# Antibody Fv variants against a Bacilli helix-turn-helix protein

The target was a helix-turn-helix domain-containing protein from Bacilli.

Target sequence: MYLTIDQTAEYLNLPVHEIQRLIRENQIRIVTVDDEILIYQEQFNLFLKEMEKKKRERDEFLSTPIPEDPDIKDED

Starting Fv, with heavy (HC) and light (LC) chains each numbered sequentially: VH: QVQLVQSGAEVKKPGSSVKVSCKASGGTFSKSLISWVRQAPGQGLEYLGYIYIKYDLANYNEKFKGRVTITADKSTSTAYMELSSLRSEDTAVYYCARISYERKPGTNFKSVWGQGTMVTVSS VL: DVVMTQSPLSLPVTLGQPASISCRSSQSVLDPAGDNFLNWFQQRPGQSPRRLIYKASNRESGVPDRFSGSGSGTDFTLKISRVEAEDVGVYYCMQSLEPPYTFGQGTKLEIK

Modelled complex:
Amino acid sequence: MYLTIDQTAEYLNLPVHEIQRLIRENQIRIVTVDDEILIYQEQFNLFLKEMEKKKRERDEFLSTPIPEDPDIKDED
Amino acid sequence: QVQLVQSGAEVKKPGSSVKVSCKASGGTFSKSLISWVRQAPGQGLEYLGYIYIKYDLANYNEKFKGRVTITADKSTSTAYMELSSLRSEDTAVYYCARISYERKPGTNFKSVWGQGTMVTVSS
Amino acid sequence: DVVMTQSPLSLPVTLGQPASISCRSSQSVLDPAGDNFLNWFQQRPGQSPRRLIYKASNRESGVPDRFSGSGSGTDFTLKISRVEAEDVGVYYCMQSLEPPYTFGQGTKLEIK
């Protein structure tokens, strides 16, 4: 499925200027049709998988209690 | 009917810059994608880059990275290509063109090329 | 960059005879939706280029039906069924899938 720049930004949950940067830097494949830039959605499948994986790992890390410092010596 | 009219021929010294204009008429400039292509004397066509005017978004051929700047002015319906640090091998005709891909076959979308601007770089 | 290779580079043809120009790309120009982002342009002597064919096989409005394009992926052909005097010029293929867009070297068509 082909998306406009605005639709791509919404799909990836990124600011529009980040999509523009990716295009400017030749980081994503685009086509030009009827004087519009269109972006094939499925090229982002791996990226979205990695973002979901990183989100799970961060959420698991943040939910892990931080141990108390065992070197506190003035507890008496 | 869309037309693209370019600025006149230029003679430049090595190391200087040139800025070629491309004025559009008869269409919707603010939603256009304008490409720039050059052709050295007796040689083939070489793509420089484009500007997607809706977002002021330019993309450049890596061969010219750092030397080419493509911009647009919506108020005058004019696109510009500036090439800096000119060398003798930059001598060429520079074209602007509207050559994006038509979505549906049989629509009355037609590609349009400017008349070309000769840029001569010599000592 | 995608390299576009045309053959022949010089094509002398007798008036009224067919002509065929080959274009090969270094990688596929077929997009995931099944469209080939391959264009053919004609440049008559002293003129700006004009597009003849887009999406490998679609004739642009106003182009005579003696021009046809075919091919997919990496191998493309422009055919002129019956060469006329106004067909003299240089023909270029161009891919428009992967930036930077790139042209073939050109094929100069001449009348014998």

Nothing was measured; all structures and outcomes here are computed predictions.

## 1. HC L33N/A58Q

The HC L33N/A58Q variant was predicted to bind far less tightly than the starting design, which remained the template. HC Leu33 in CDR-H1 had packed against target Thr32, while HC Ala58 in CDR-H2 only grazed target Arg24. The variant could not be placed reliably on the target. Lost hydrophobic packing or extra bulk at HC 58 could have been responsible.

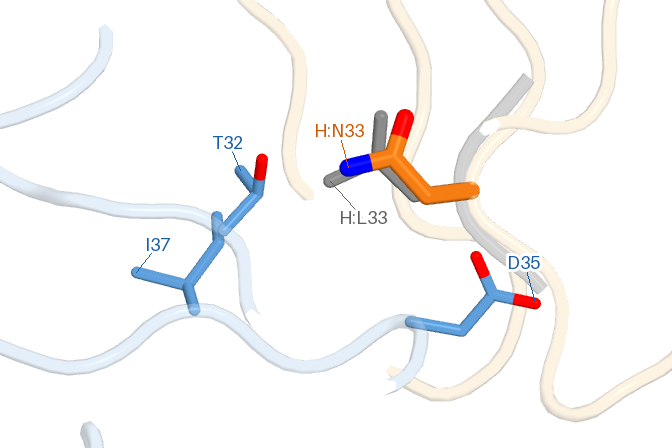
HC L33N laid onto the template's pose near target Thr32, Asp35 and Ile37, with the old side chain gray, the new one orange and target residues blue. Each close-up shows one of several predicted models, with close polar atoms joined by dashes; the text counts only contacts that most of the models share.

## 2. HC N59E/Y101F

Once HC N59E/Y101F was in place, binding was expected to decrease relative to the template. HC Asn59 in CDR-H2 had hydrogen-bonded to target Asn26 and the backbone of target Ile23, and HC Tyr101 in CDR-H3 had paired backbone to backbone with target Asp34. The new contacts were uncertain. Glutamate lacks asparagine's side-chain hydrogen-bond donor, which may have mattered, although the two mutations were not separated.

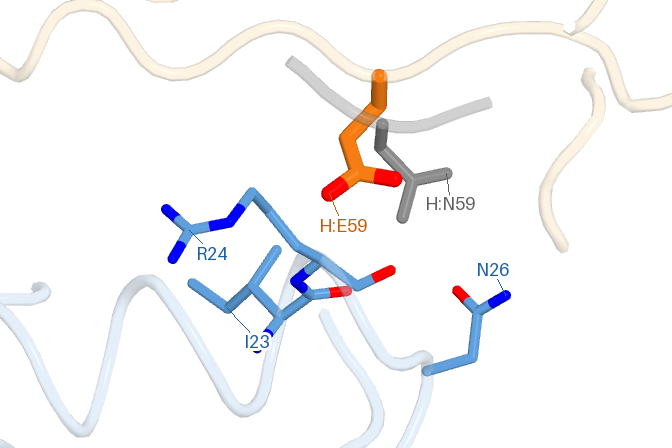
HC N59E with target Ile23, Arg24 and Asn26.

## 3. HC L33N/Y52W

In the HC L33N/Y52W variant, the modelled interaction with the target was weakened. HC Tyr52 in CDR-H2 had nestled against target Ile5, Glu36 and Ile37, and HC Leu33 against target Thr32. No dependable binding geometry emerged. Tryptophan may have been too large, but HC L33N had already appeared in a weakened variant and could have accounted for the loss.

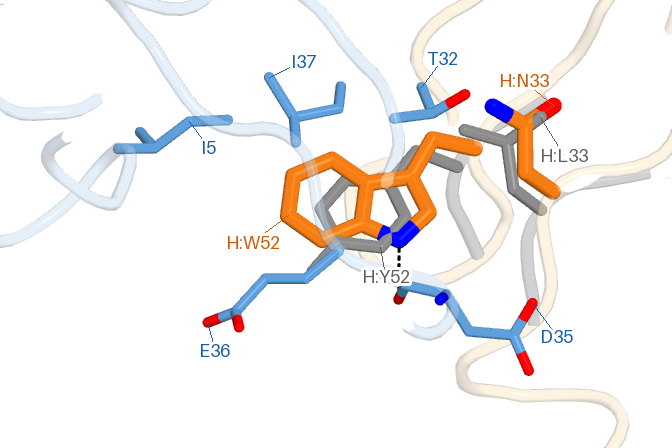
HC L33N/Y52W with target Ile5, Thr32, Asp35, Glu36 and Ile37.

## 4. HC R103H and LC D31G/F37Y

With HC R103H and LC D31G/F37Y introduced, predicted affinity held roughly steady, and the template was kept. In CDR-H3, HC His103 retained arginine's packing against target Val33 but lost the backbone hydrogen bond to target Asp34. In CDR-L1, LC Gly31 gave up both packing and a hydrogen bond with target Tyr2, while LC Tyr37 rested on target Val31 as phenylalanine had. HC Ser100 also lost its bond to the target Asp35 backbone. Those contacts appeared dispensable in this combination.

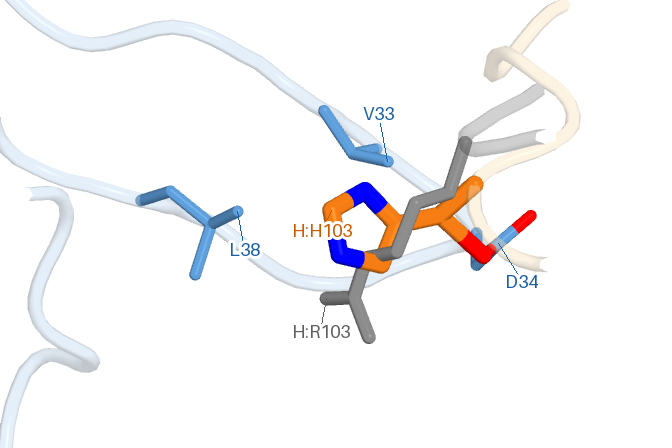
HC R103H with target Val33, Asp34 and Leu38.

## 5. LC D31M

The complex with the LC D31M variant was computed to be about as tight as the template's, and the mutation was not kept. Methionine traded aspartate's hydrogen bond to target Tyr2 for broader packing across target Tyr2, Arg29 and Tyr40. Elsewhere, HC Leu33 gained contact with target Ile37, while target Asp35 lost its packing with HC Arg98 and its backbone bond to HC Ser100. The gains and losses may have cancelled.

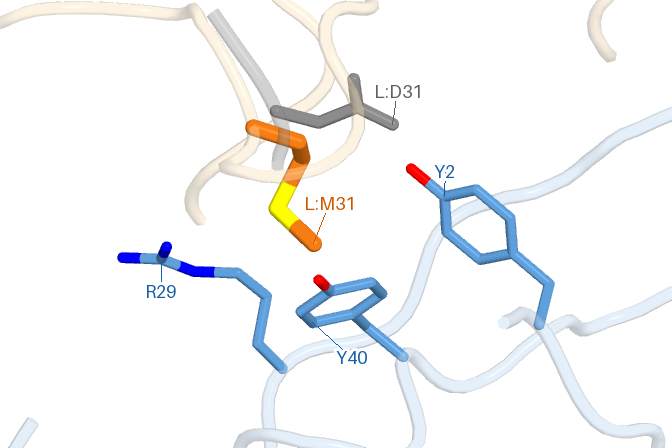
LC D31M with target Tyr2, Arg29 and Tyr40.

## 6. HC N59E/R103W

Once HC N59E/R103W was made, binding was expected to drop below the template's. The mutations replaced the amide that bonded to target Ile23 and Asn26 and the arginine that lay against target Val33, and the resulting pose was unreliable. Both variants containing HC N59E had now fared worse, suggesting a preference for asparagine, though the bulky tryptophan could have contributed.

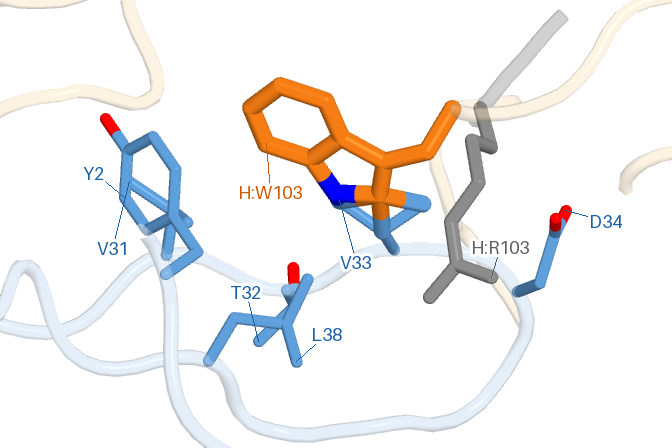
HC R103W with target Tyr2, Val31, Thr32, Val33, Asp34 and Leu38.

## 7. HC Y52R/Y55P

In the HC Y52R/Y55P variant, the predicted interaction was greatly weakened. HC Tyr55 in CDR-H2 had packed against target Ile5, Val16 and Gln20 and hydrogen-bonded to target Asp6. Without a trustworthy model of the new complex, the cause could only be inferred. Arginine at HC 52 put a charge where a ring had covered target Ile5 and Ile37, and proline may have distorted the loop.

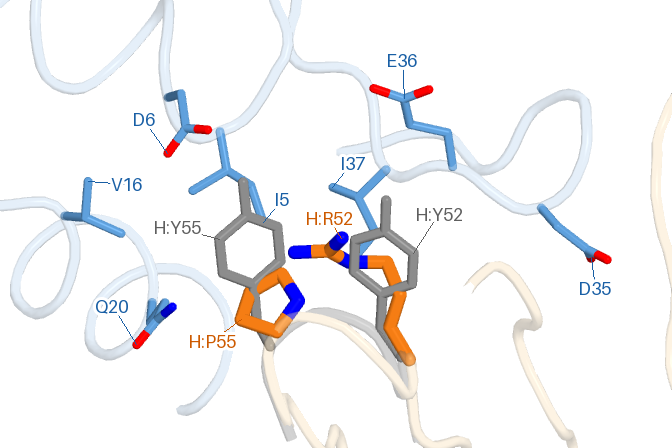
HC Y52R/Y55P laid onto the template's pose, with target Ile5, Asp6, Val16, Gln20, Glu36 and Ile37.

## 8. HC S32T

With HC S32T introduced, computed affinity was essentially unchanged, so the template stayed. This CDR-H1 position only brushed target Asp35, as either serine or threonine. HC Phe109 gained packing against target Asp34, and HC Ser100 lost its bond to the target Asp35 backbone. An extra methyl group at the interface's edge apparently mattered little.

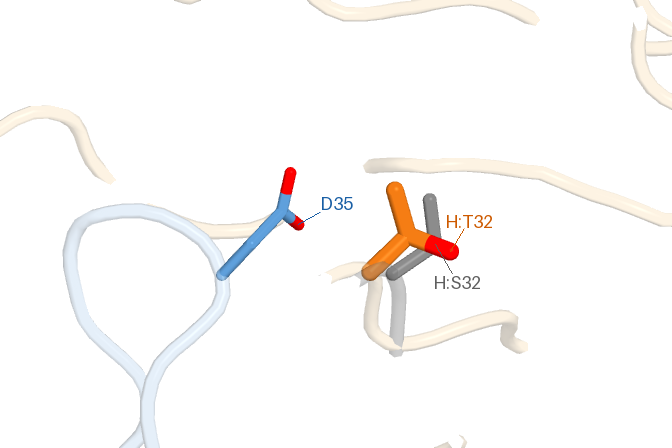
HC S32T with target Asp35.

## 9. HC Y52K/L57Q

The HC Y52K/L57Q variant was predicted to form a much looser complex than the template. HC Leu57 in CDR-H2 had lain along a target helix at Gln20, Ile23 and Arg24, while HC Tyr52 covered target Ile5 and Ile37. The variant found no convincing orientation. Both mutations brought more polar side chains to partly hydrophobic surfaces, a plausible cost that could not be assigned to either alone.

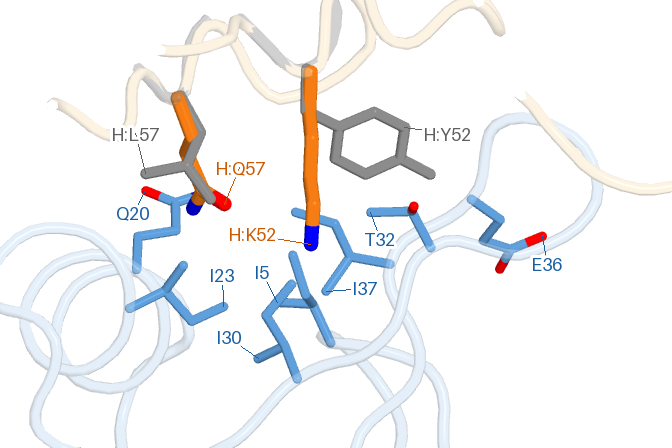
HC Y52K/L57Q laid onto the template's pose, with target Ile5, Gln20, Ile23, Glu36 and Ile37.

## 10. HC K31D/R98N

Once HC K31D/R98N was applied, binding was expected to decline relative to the template. HC Arg98 in CDR-H3 had packed against target Asp35 and formed a salt bridge with it, while HC Lys31 in CDR-H1 just reached the same residue. The new arrangement was unresolved, but removing two positive charges and adding a negative one probably suited this acidic target loop poorly.

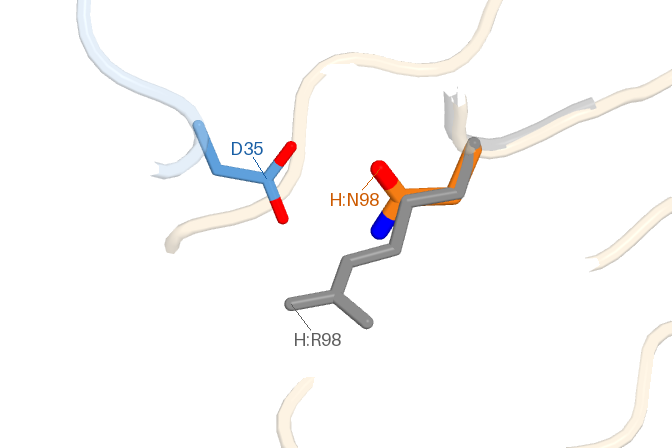
HC R98N laid onto the template's pose beside target Asp35.

## 11. HC Y55N and LC P32I

In the variant combining HC Y55N and LC P32I, the modelled interaction was severely weakened. HC Tyr55 had contacted target Ile5, Asp6, Val16 and Gln20, and LC Pro32 in CDR-L1 had rested against target Tyr40. No reliable contacts could be read for either replacement. Proline often packs well against aromatic rings and restrains its loop, so its loss may have hurt, but neither mutation was isolated.

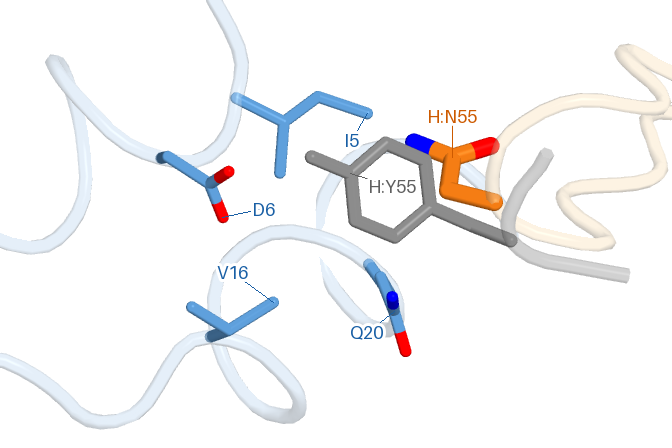
HC Y55N laid onto the template's pose, with target Ile5, Asp6, Val16 and Gln20.

## 12. HC S32L/Y101V

With HC S32L/Y101V introduced, predicted affinity rose, and this variant became the template. HC Val101 kept tyrosine's backbone-to-backbone hydrogen bond with target Asp34 and added another with target Thr32. HC Leu32, like serine, hardly touched target Asp35. HC Phe109 gained packing against target Asp34, while LC Ala33 eased away from target Tyr2.

Valine favors an extended backbone, which may have helped CDR-H3 pair with the target strand. An indirect contribution from HC Leu32 remained possible.

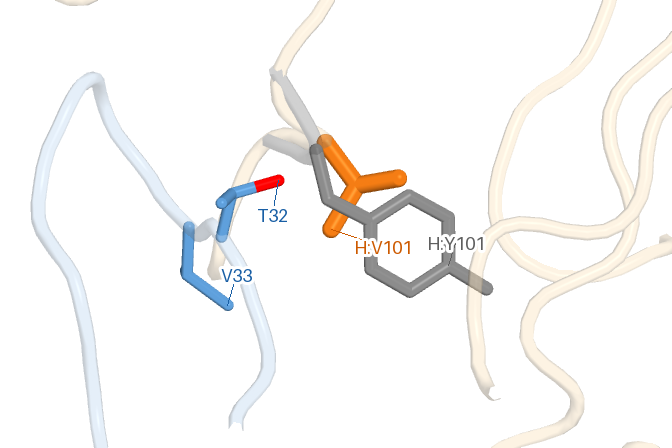
HC Y101V with target Thr32 and Val33.

## 13. HC E102P

The complex with the HC E102P variant was computed to be tighter than the new template's, and the mutation was carried forward. Glutamate and proline both merely skimmed target Val33 and Asp34, so the contacts did not explain the gain. Proline may have stiffened CDR-H3 in a useful shape, or removing a negative charge near target Asp34 may have relieved repulsion.

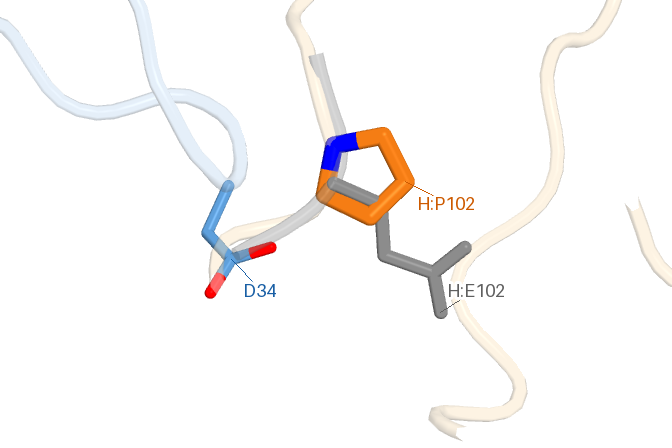
HC E102P with target Asp34.

## 14. HC V101G and LC A33I

Once HC V101G and LC A33I were added, binding was expected to stay about level, and the template was retained. HC Gly101 kept the backbone bond to target Asp34 but lost the one to target Thr32. In CDR-L1, LC Ile33 packed against target Tyr2, which alanine had scarcely reached, and HC Arg103 gained contact with target Leu38. Better packing may have offset looser backbone pairing.

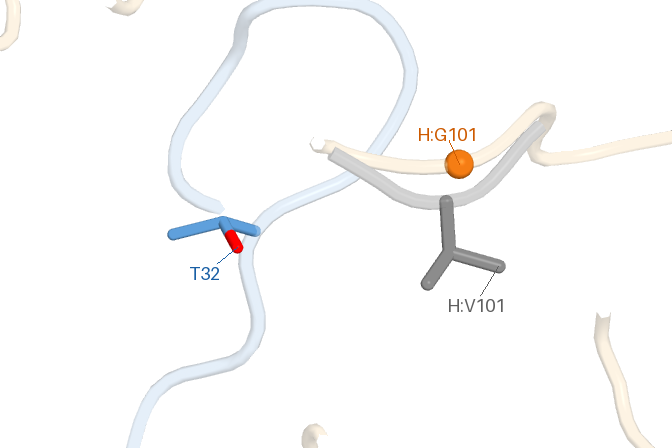
HC V101G with target Thr32.

## 15. HC Y55S and LC A33I/P99F

In the variant combining HC Y55S and LC A33I/P99F, the predicted interaction was strengthened, and all three mutations were kept. HC Ser55 gave up tyrosine's packing and hydrogen bond, retaining only a light touch on target Gln20, but neighboring HC Lys54 gained a salt bridge to target Glu36. LC Ile33 again packed against target Tyr2. In CDR-L3, LC Phe99 grazed target Asn26, whereas proline had made no steady contact. LC Tyr101 lost a hydrogen bond to target Thr32.

The new salt bridge and packing may have outweighed the losses, though no single mutation could be credited. Despite its extensive contacts, HC Tyr55 was dispensable in this background.

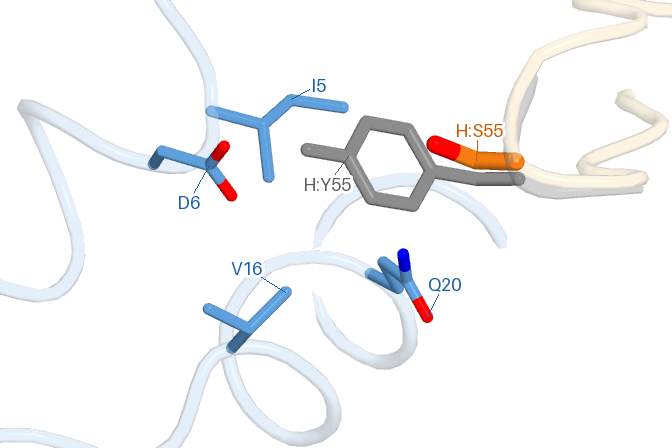
HC Y55S with target Ile5, Asp6, Val16 and Gln20.

## What the predictions favored

Variant 15 was the best design and was predicted to bind far more tightly than the start. It carried HC S32L/Y55S/Y101V/E102P and LC A33I/P99F.

Final sequence: VH: QVQLVQSGAEVKKPGSSVKVSCKASGGTFSKLLISWVRQAPGQGLEYLGYIYIKSDLANYNEKFKGRVTITADKSTSTAYMELSSLRSEDTAVYYCARISVPRKPGTNFKSVWGQGTMVTVSS VL: DVVMTQSPLSLPVTLGQPASISCRSSQSVLDPIGDNFLNWFQQRPGQSPRRLIYKASNRESGVPDRFSGSGSGTDFTLKISRVEAEDVGVYYCMQSLEFPYTFGQGTKLEIK

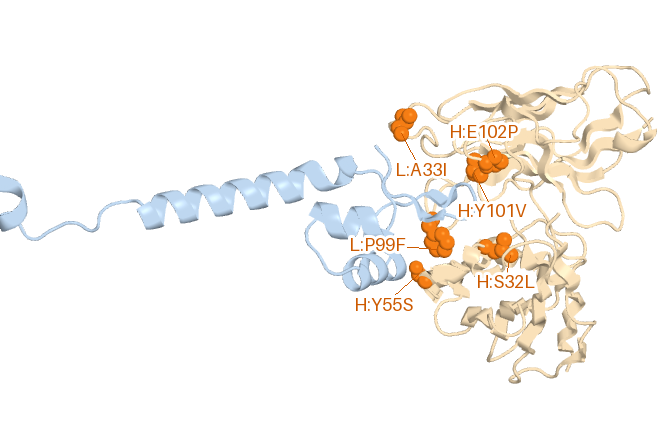
The whole final complex, with the target pale blue, the binder pale orange and side chains that differ from the start as orange spheres.

The predictions favored a CDR-H3 that paired backbone to backbone with target Thr32 and Asp34, with valine at HC 101 and proline at HC 102. The adjoining acidic patch suited positive charges and hydrogen-bond donors: HC Arg98 and Ser100 at target Asp35, and HC Lys54 at target Glu36.

Around this core, they favored aromatic or aliphatic packing: HC Tyr50 and Tyr52 on target Ile37, HC Leu33 on target Thr32, and HC Leu57 on target Ile23, with the neutral amide of HC Asn59 bonding nearby. LC Pro32, Ile33 and Phe37 covered target Tyr40, Tyr2 and Val31 respectively, and LC Glu98 formed a salt bridge with target Arg29. HC 32 and LC 31 tolerated varied side chains.

The changes to avoid, all inferred from paired mutations, were positive charges at HC 52, polar replacements for HC Leu33 or Leu57, glutamate at HC 59, loss of positive charge near target Asp35 and, more tentatively, replacement of LC Pro32.